Student: What is the target, and where does the binder sit?

Tutor: It is an SCP2 domain-containing protein from an Actinomycetes bacterium. The site is largely helical and hydrophobic, bordered by strands, loops and some charged residues.

Student: Here is the target sequence: MAHDFLSPEWLEAARQIRESLGDIGPAPVELVMNLIVTEVPFSSQEIQANLDTRVGTLVLEEGHAADPHLTVTITWATAKALLIDGQPQAAMSAFMAGKIRVEGDMSKLVALQNQKPDPRAEQVLSRLKQITS

And the starting design, a 71-residue minibinder: SEELEKKAEKIIDEGYKEASKAAKKAIKAIEEDGDDDDEDKEERKEQVKAVFLLYLFFYRIYVYQLLRQLQ

Backbone model:
């Protein structure tokens, strides 16, 4: 069953995907991002979510971590394009249009460059695409 | 496999080059904006760099996922 990106149903399905991975072990670079997702088509309120790159996962969890390295403010459509659809050109256009903002310590992003993704992150992205309308 | 990784990294390198061109174009547009002062321009340019890095992180995952589907 496919759901709207970041809807409650989507978040629950994404959580089940993340839990199916089991214990994934430590990662050489850990980056915790909080997301503020704006202009949500099915809600008048912003969505607060977080990502942890230790698993290379694209599975967003609801809520914010207490001490993130980065906070990203991003429109719903831009986040979907970047995280699910893999549309790189959208990121720069979105920034110039004021649809994405990044605050915090970018040093961890630099450290992530050229890191080979965990193979399970690729599986997660494939499954996320399957659950997204 | 080692062959899939070599192919993935080649595609990612080409994507890096394209994203770098887009980032440079955005930085040039910021420099040419007559409405912002120098401090605001520097903040905006740091944002371009952050977005560039964020994009590359997710693009790498996307490329590996795509190539595994084609095997």
């Amino acid at each position: 069953m496919a759901h709207d990106f970041l809807s409650p149903e989507w978040l629950e399905a994404a959580r089940q995907i993340r839990e199916s991975l089991g214990d994934i072990g430590p990662a050489p670079v850990e980056l915790v991002m909080n997301l503020i997702v704006t202009e949500v088509p099915f809600s008048s309120q912003e969505i607060q979510a977080n990502l942890d790159t230790r698993v290379g996962t694209l599975v967003l969890e609801e809520g914010h971590a207490a001490d993130p390295h980065l906070t990203v403010t991003i429109t719903w459509a831009t986040a979907k394009a970047l995280l699910i659809d893999g549309q790189p050109q959208a990121a720069m256009s979105a920034f110039m249009a004021g649809k994405i903002r990044v605050e915090g310590d970018m040093s961890k992003l630099v450290a992530l460059q050229n890191q080979k993704p965990d193979p399970r992150a690729e599986q997660v992205l494939s499954r996320l695409k399957q659950i997204t309308s | 496999s080692e062959e899939l990784e070599k192919k993935a990294e080649k595609i990612i390198d080409e994507g890096y080059k394209e994203a770098s061109k887009a980032a440079k174009k955005a930085i040039k547009a910021i420099e040419e904006d007559g409405d912002d002062d120098d401090e605001d321009k520097e903040e905006r340019k740091e944002q371009v760099k952050a977005v560039f890095l964020l994009y590359l992180f997710f693009y790498r995952i996307y490329v590996y996922q795509l190539l595994r589907q084609l095997q």

Tutor: All structures and binding outcomes here are computed, not measured. Each replacement is made in the binder and compared with the running best, initially this design.

Student: Does Gln65→Ser bring stronger predicted binding than the running best?

Tutor: No, predicted binding about matches it. On the binder's second helix, Gln65 touches the target's Glu122, Leu125, Ser126 and Lys129. Serine reaches only the first two, so the others seem dispensable.

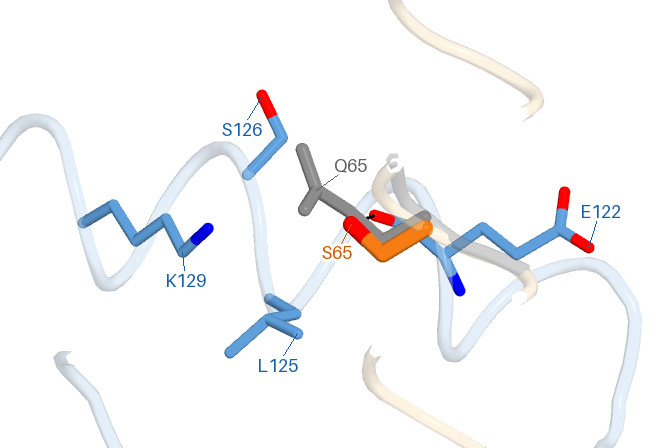
Gln65→Ser beside target Glu122, Leu125, Ser126 and Lys129, with the old side chain gray, the new one orange and target residues blue. These views use one predicted model apiece and draw its polar contacts as dashes; the text goes by what most predictions agree on, which may be fewer bonds.

Student: True or false: Glu5→Asp, in the first helix, would boost affinity.

Tutor: False; predicted affinity stays level. The shorter acid keeps the salt bridge to the target's Lys116.

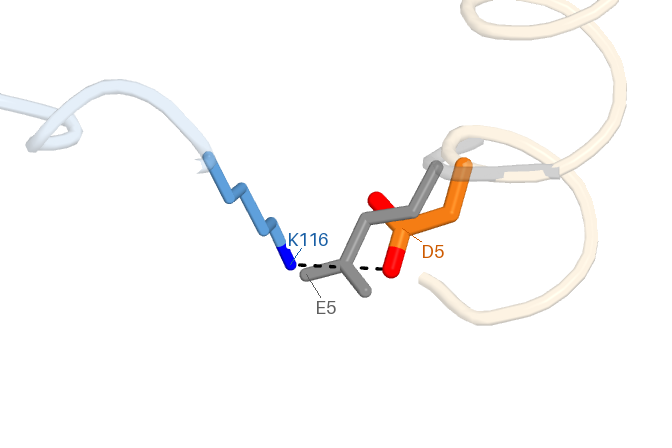
Glu5→Asp beside target Lys116.

Student: Tell me whether Glu46→Arg leaves binding better or worse.

Tutor: Neither; modelled binding looks about equal. In the second helix, Glu46 has no lasting target contact, and arginine only grazes the target's Met106.

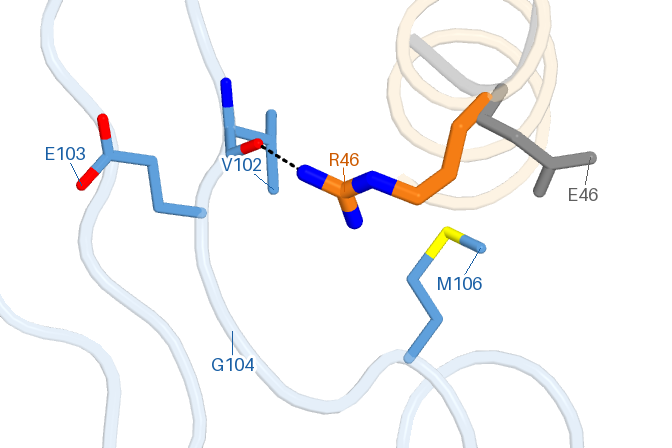
Glu46→Arg near target Gly104 and Met106.

Student: What's the verdict on Val48→Ala?

Tutor: Indifferent: no real change is predicted. Valine lies against the target's Met92 and Phe95, while alanine keeps only Phe95. The binder's Ile30 picks up the target's Met96, perhaps compensating.

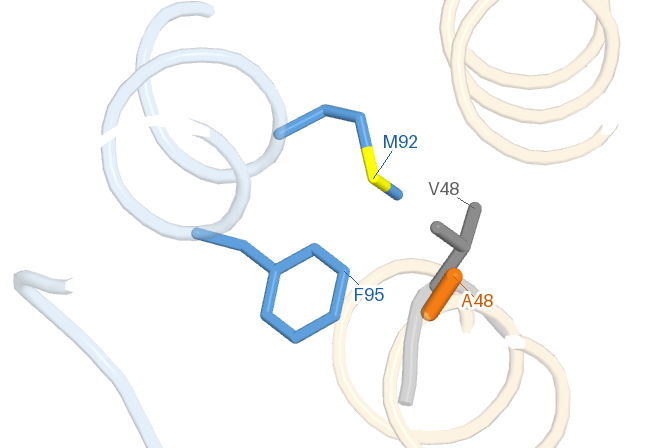
Val48→Ala beside target Met92 and Phe95.

Student: Are Arg60→Trp, Gln65→His and Arg68→His together predicted to strengthen or weaken binding?

Tutor: They are predicted to weaken it. Tryptophan keeps the target's Pro117 and adds Lys116, and His65 hydrogen-bonds to the target's Glu122. But Arg68's salt bridge to Glu122 disappears, as does Glu5's to Lys116. Lost charge pairing may explain it, though no replacement is isolated.

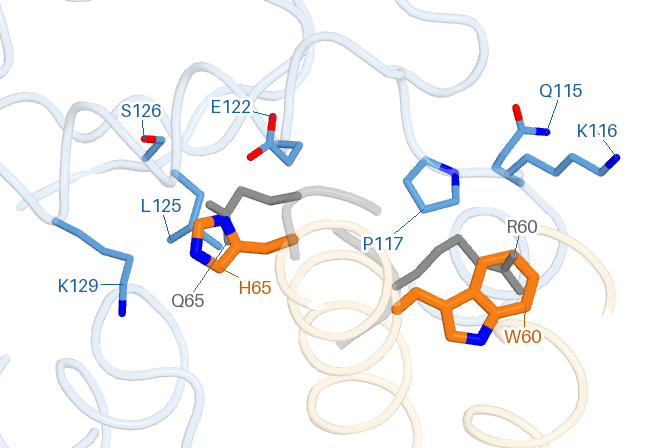
Gln65→His and Arg60→Trp near target Lys116, Pro117 and Glu122.

Student: Pick the word for binding with Glu5→Lys, Ile12→Leu and Leu56→Asn: stronger or weaker?

Tutor: Neither; it is predicted to be about equal. Lys5 gives up the salt bridge, suggesting that pair is optional. Position 12 makes no steady contact either way, and Asn56 trades packing against the target's Gln113 for a hydrogen bond to it.

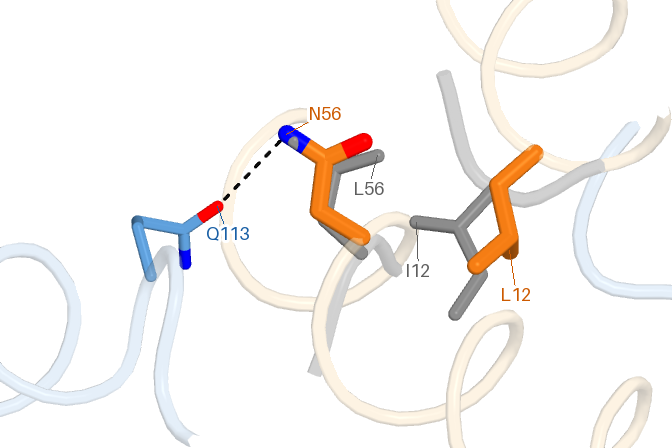
Leu56→Asn and Ile12→Leu, shown with target Gln113.

Student: Does Ala29→Leu bring stronger binding?

Tutor: No, computed binding matches the running best. This first-helix alanine only brushes the target's Met96. Leucine settles against it, but apparently adds little.

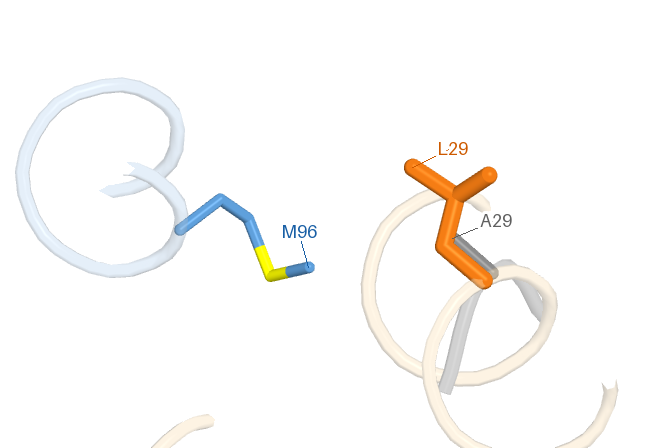
Ala29→Leu beside target Met96.

Student: True or false: Ala26→Leu, Ala50→Ile and Arg60→Tyr together would boost affinity.

Tutor: False; predicted affinity drops sharply, and the mutant cannot be placed reliably. Beforehand, Ala26 meets the target's Met96, Ala50 its Val102 and Met106, and Arg60 its Pro117. Enlarging snug alanines could cause crowding, but the culprit is unknown.

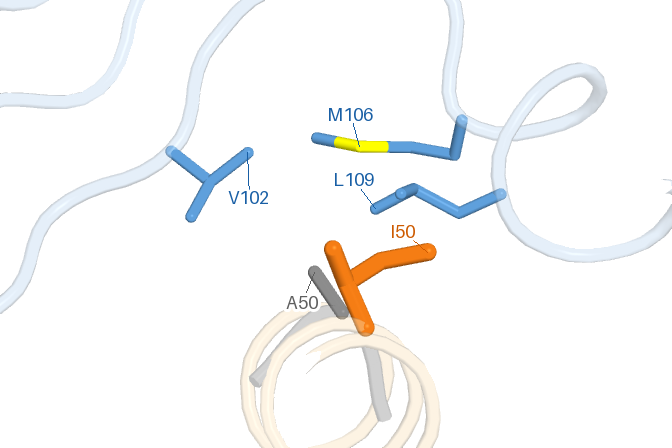
Ala50→Ile near target Val102, Met106 and Leu109.

Student: Do Gln47→Leu, Phe52→Leu and Tyr55→Phe leave binding better or worse?

Tutor: Neither, by prediction. Leu47 loses glutamine's hydrogen bond to the backbone of the target's Val102, but stays against that residue and Phe95 and adds Met106, possibly a fair trade. Position 52 still skims the target's Met92, and Phe55 still meets its Pro88.

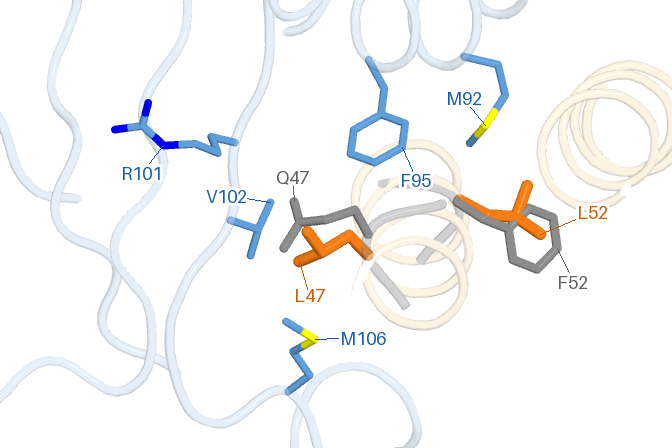
Gln47→Leu and Phe52→Leu near target Met92, Phe95, Val102 and Met106.

Student: What's the verdict on Phe57→Leu?

Tutor: Indifferent: expected binding hardly changes. Both side chains rest on the target's Leu112, so an aromatic ring seems unnecessary here.

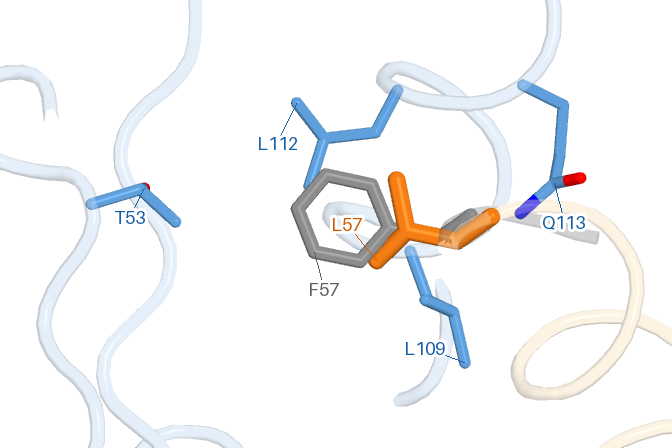
Phe57→Leu near target Leu109, Leu112 and Gln113.

Student: Is Gln47→Trp predicted to strengthen or weaken binding?

Tutor: It is predicted to weaken it greatly, with no trustworthy bound arrangement. The leucine mutant manages without glutamine's hydrogen bond, so the likelier problem is fitting a bulky ring beside the target's Phe95 and Val102.

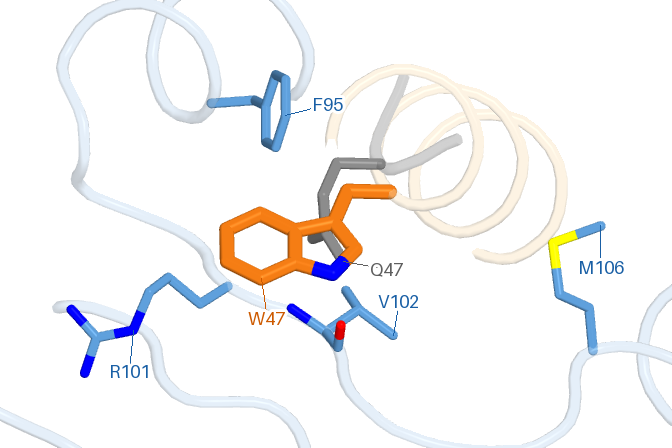
Gln47→Trp near target Phe95, Arg101, Val102 and Met106.

Student: Stronger or weaker with Glu5→Ala, Arg60→Gln and Arg68→Phe?

Tutor: Weaker, by prediction. Gln60 keeps the target's Pro117 and Phe68 still touches its Glu122, but the salt bridges from positions 5 and 68 vanish. Since the Lys5 mutant tolerates losing the first, suspicion falls on the arginines, without separating them.

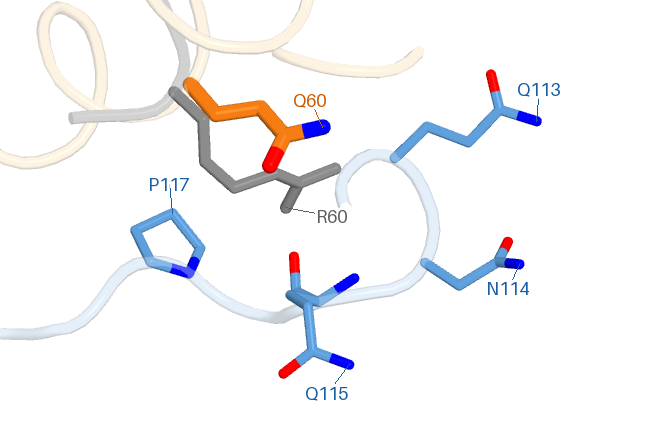
Arg60→Gln near target Gln113, Gln115 and Pro117.

Student: Do Glu5→Asp, Phe58→Leu and Gln65→Ser bring stronger binding?

Tutor: No, modelled binding stays about the same. Asp5 keeps its salt bridge, and Ser65 touches only the target's Glu122. Phe58 nestles among the target's Leu51, Leu58 and Leu83, whereas leucine makes only glancing contacts. The contacts don't explain why that costs nothing evident.

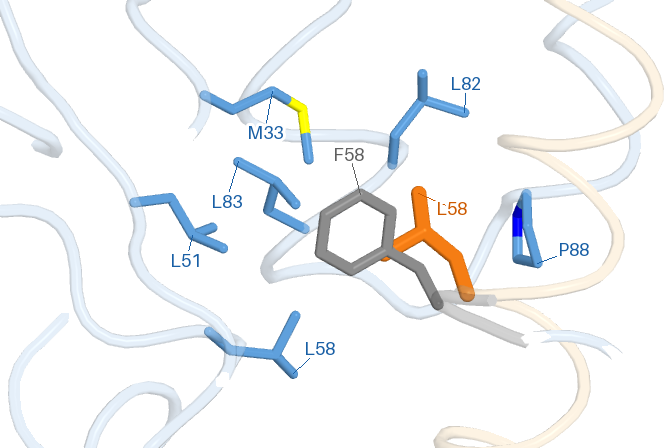
Phe58→Leu among target Met33, Leu51, Leu58, Leu82, Leu83 and Pro88.

Student: True or false: Tyr55→Ala would boost affinity.

Tutor: True; predicted affinity rises greatly, and this mutant becomes the running best. Both residues touch the target's Pro88, and the binder's Gln65 now hydrogen-bonds to the target's Lys129. That hardly explains so large a gain. Perhaps removing the ring lets the second helix seat better, which would fit the lack of gain in the Phe55 mutant.

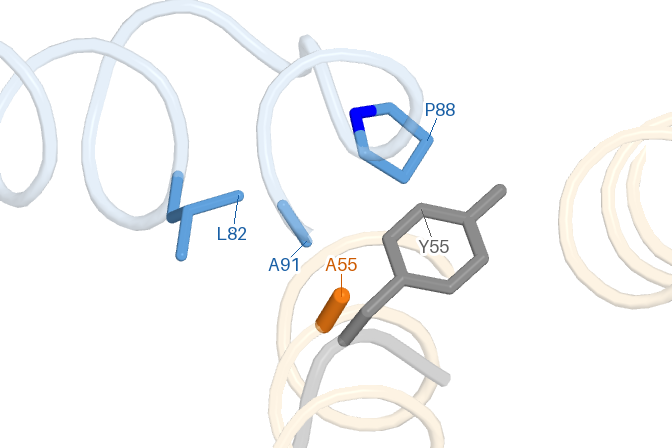
Tyr55→Ala near target Leu82, Pro88 and Ala91.

Student: Tell me whether adding Gly15→Lys, Glu46→Arg and Gln47→Asn leaves binding better or worse.

Tutor: Better, by prediction, so all three join Ala55 in the running best. In the first helix, Lys15 reaches the target's Pro88, where glycine has no steady contact. Arg46 lies against the target's Met106 and hydrogen-bonds to its Gly104 backbone. Asn47 preserves glutamine's contacts, including the backbone hydrogen bond. Arg46 alone makes no real difference in the starting design, and no single replacement can take the credit.

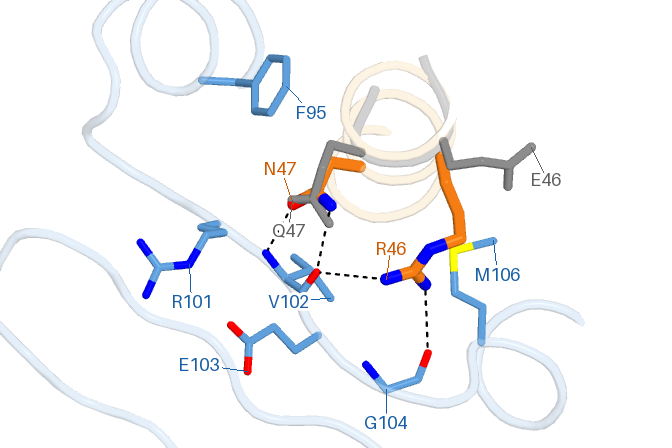
Gln47→Asn and Glu46→Arg near target Phe95, Val102, Gly104 and Met106.

Student: What's the verdict on Tyr59→Pro?

Tutor: Unfavorable: much weaker predicted binding. Tyrosine covers the target's Gly86 and Pro88; with proline the binder shifts, and this position meets Leu83 and Leu125 instead. Glu5's salt bridge, Asn47's backbone hydrogen bond and Arg46's contact with the target's Met106 all go. Proline lacks a backbone NH and probably distorts the second helix.

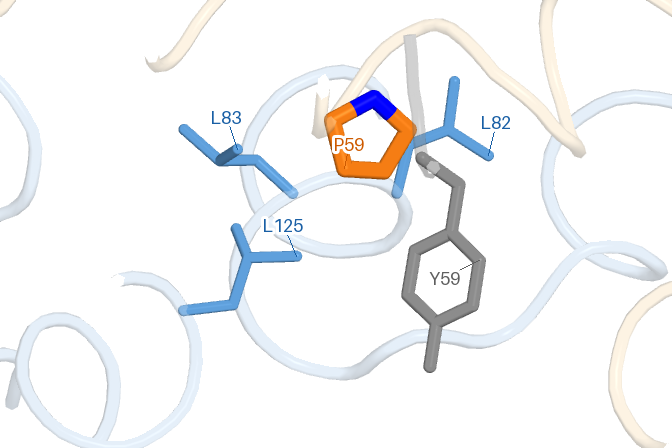
Tyr59→Pro near target Leu82, Leu83 and Leu125, with the old binder laid onto the new pose.

Student: Which design comes out best overall?

Tutor: The one carrying Gly15→Lys, Glu46→Arg, Gln47→Asn and Tyr55→Ala. It is predicted to bind far better than the start, with a confidently modelled interface.

Its sequence is: SEELEKKAEKIIDEKYKEASKAAKKAIKAIEEDGDDDDEDKEERKRNVKAVFLLALFFYRIYVYQLLRQLQ

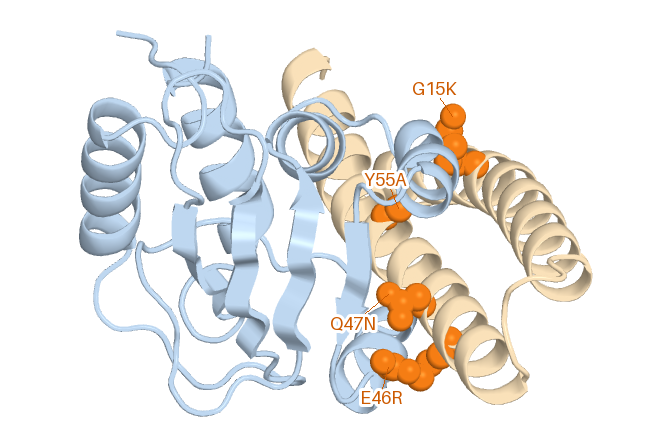
The final complex, target pale blue and binder pale orange, with side chains that differ from the start as orange spheres.

Student: So what does this target want from a binder?

Tutor: The predictions favor an unbroken second helix with a hydrophobic face. The binder's Val51, Leu53, Leu54, Phe57, Phe58 and Ile61 cover nonpolar target residues such as Met33, Phe95, Leu109, Leu112 and Leu125, though leucine seems acceptable at 57 and 58. The clearest preference is for a small residue at 55, facing the target's Pro88.

At the edges, they favor Lys15, Arg46 and Asn47 as a set, with the latter two bonding to target backbone. They also favor keeping Arg60 by the target's Pro117 and Arg68 paired with its Glu122, although that evidence comes from combined replacements. Binder positions 5, 29, 48 and 65 look forgiving. Avoid tryptophan at 47 and proline at 59, and be wary of enlarging the alanines at 26 and 50.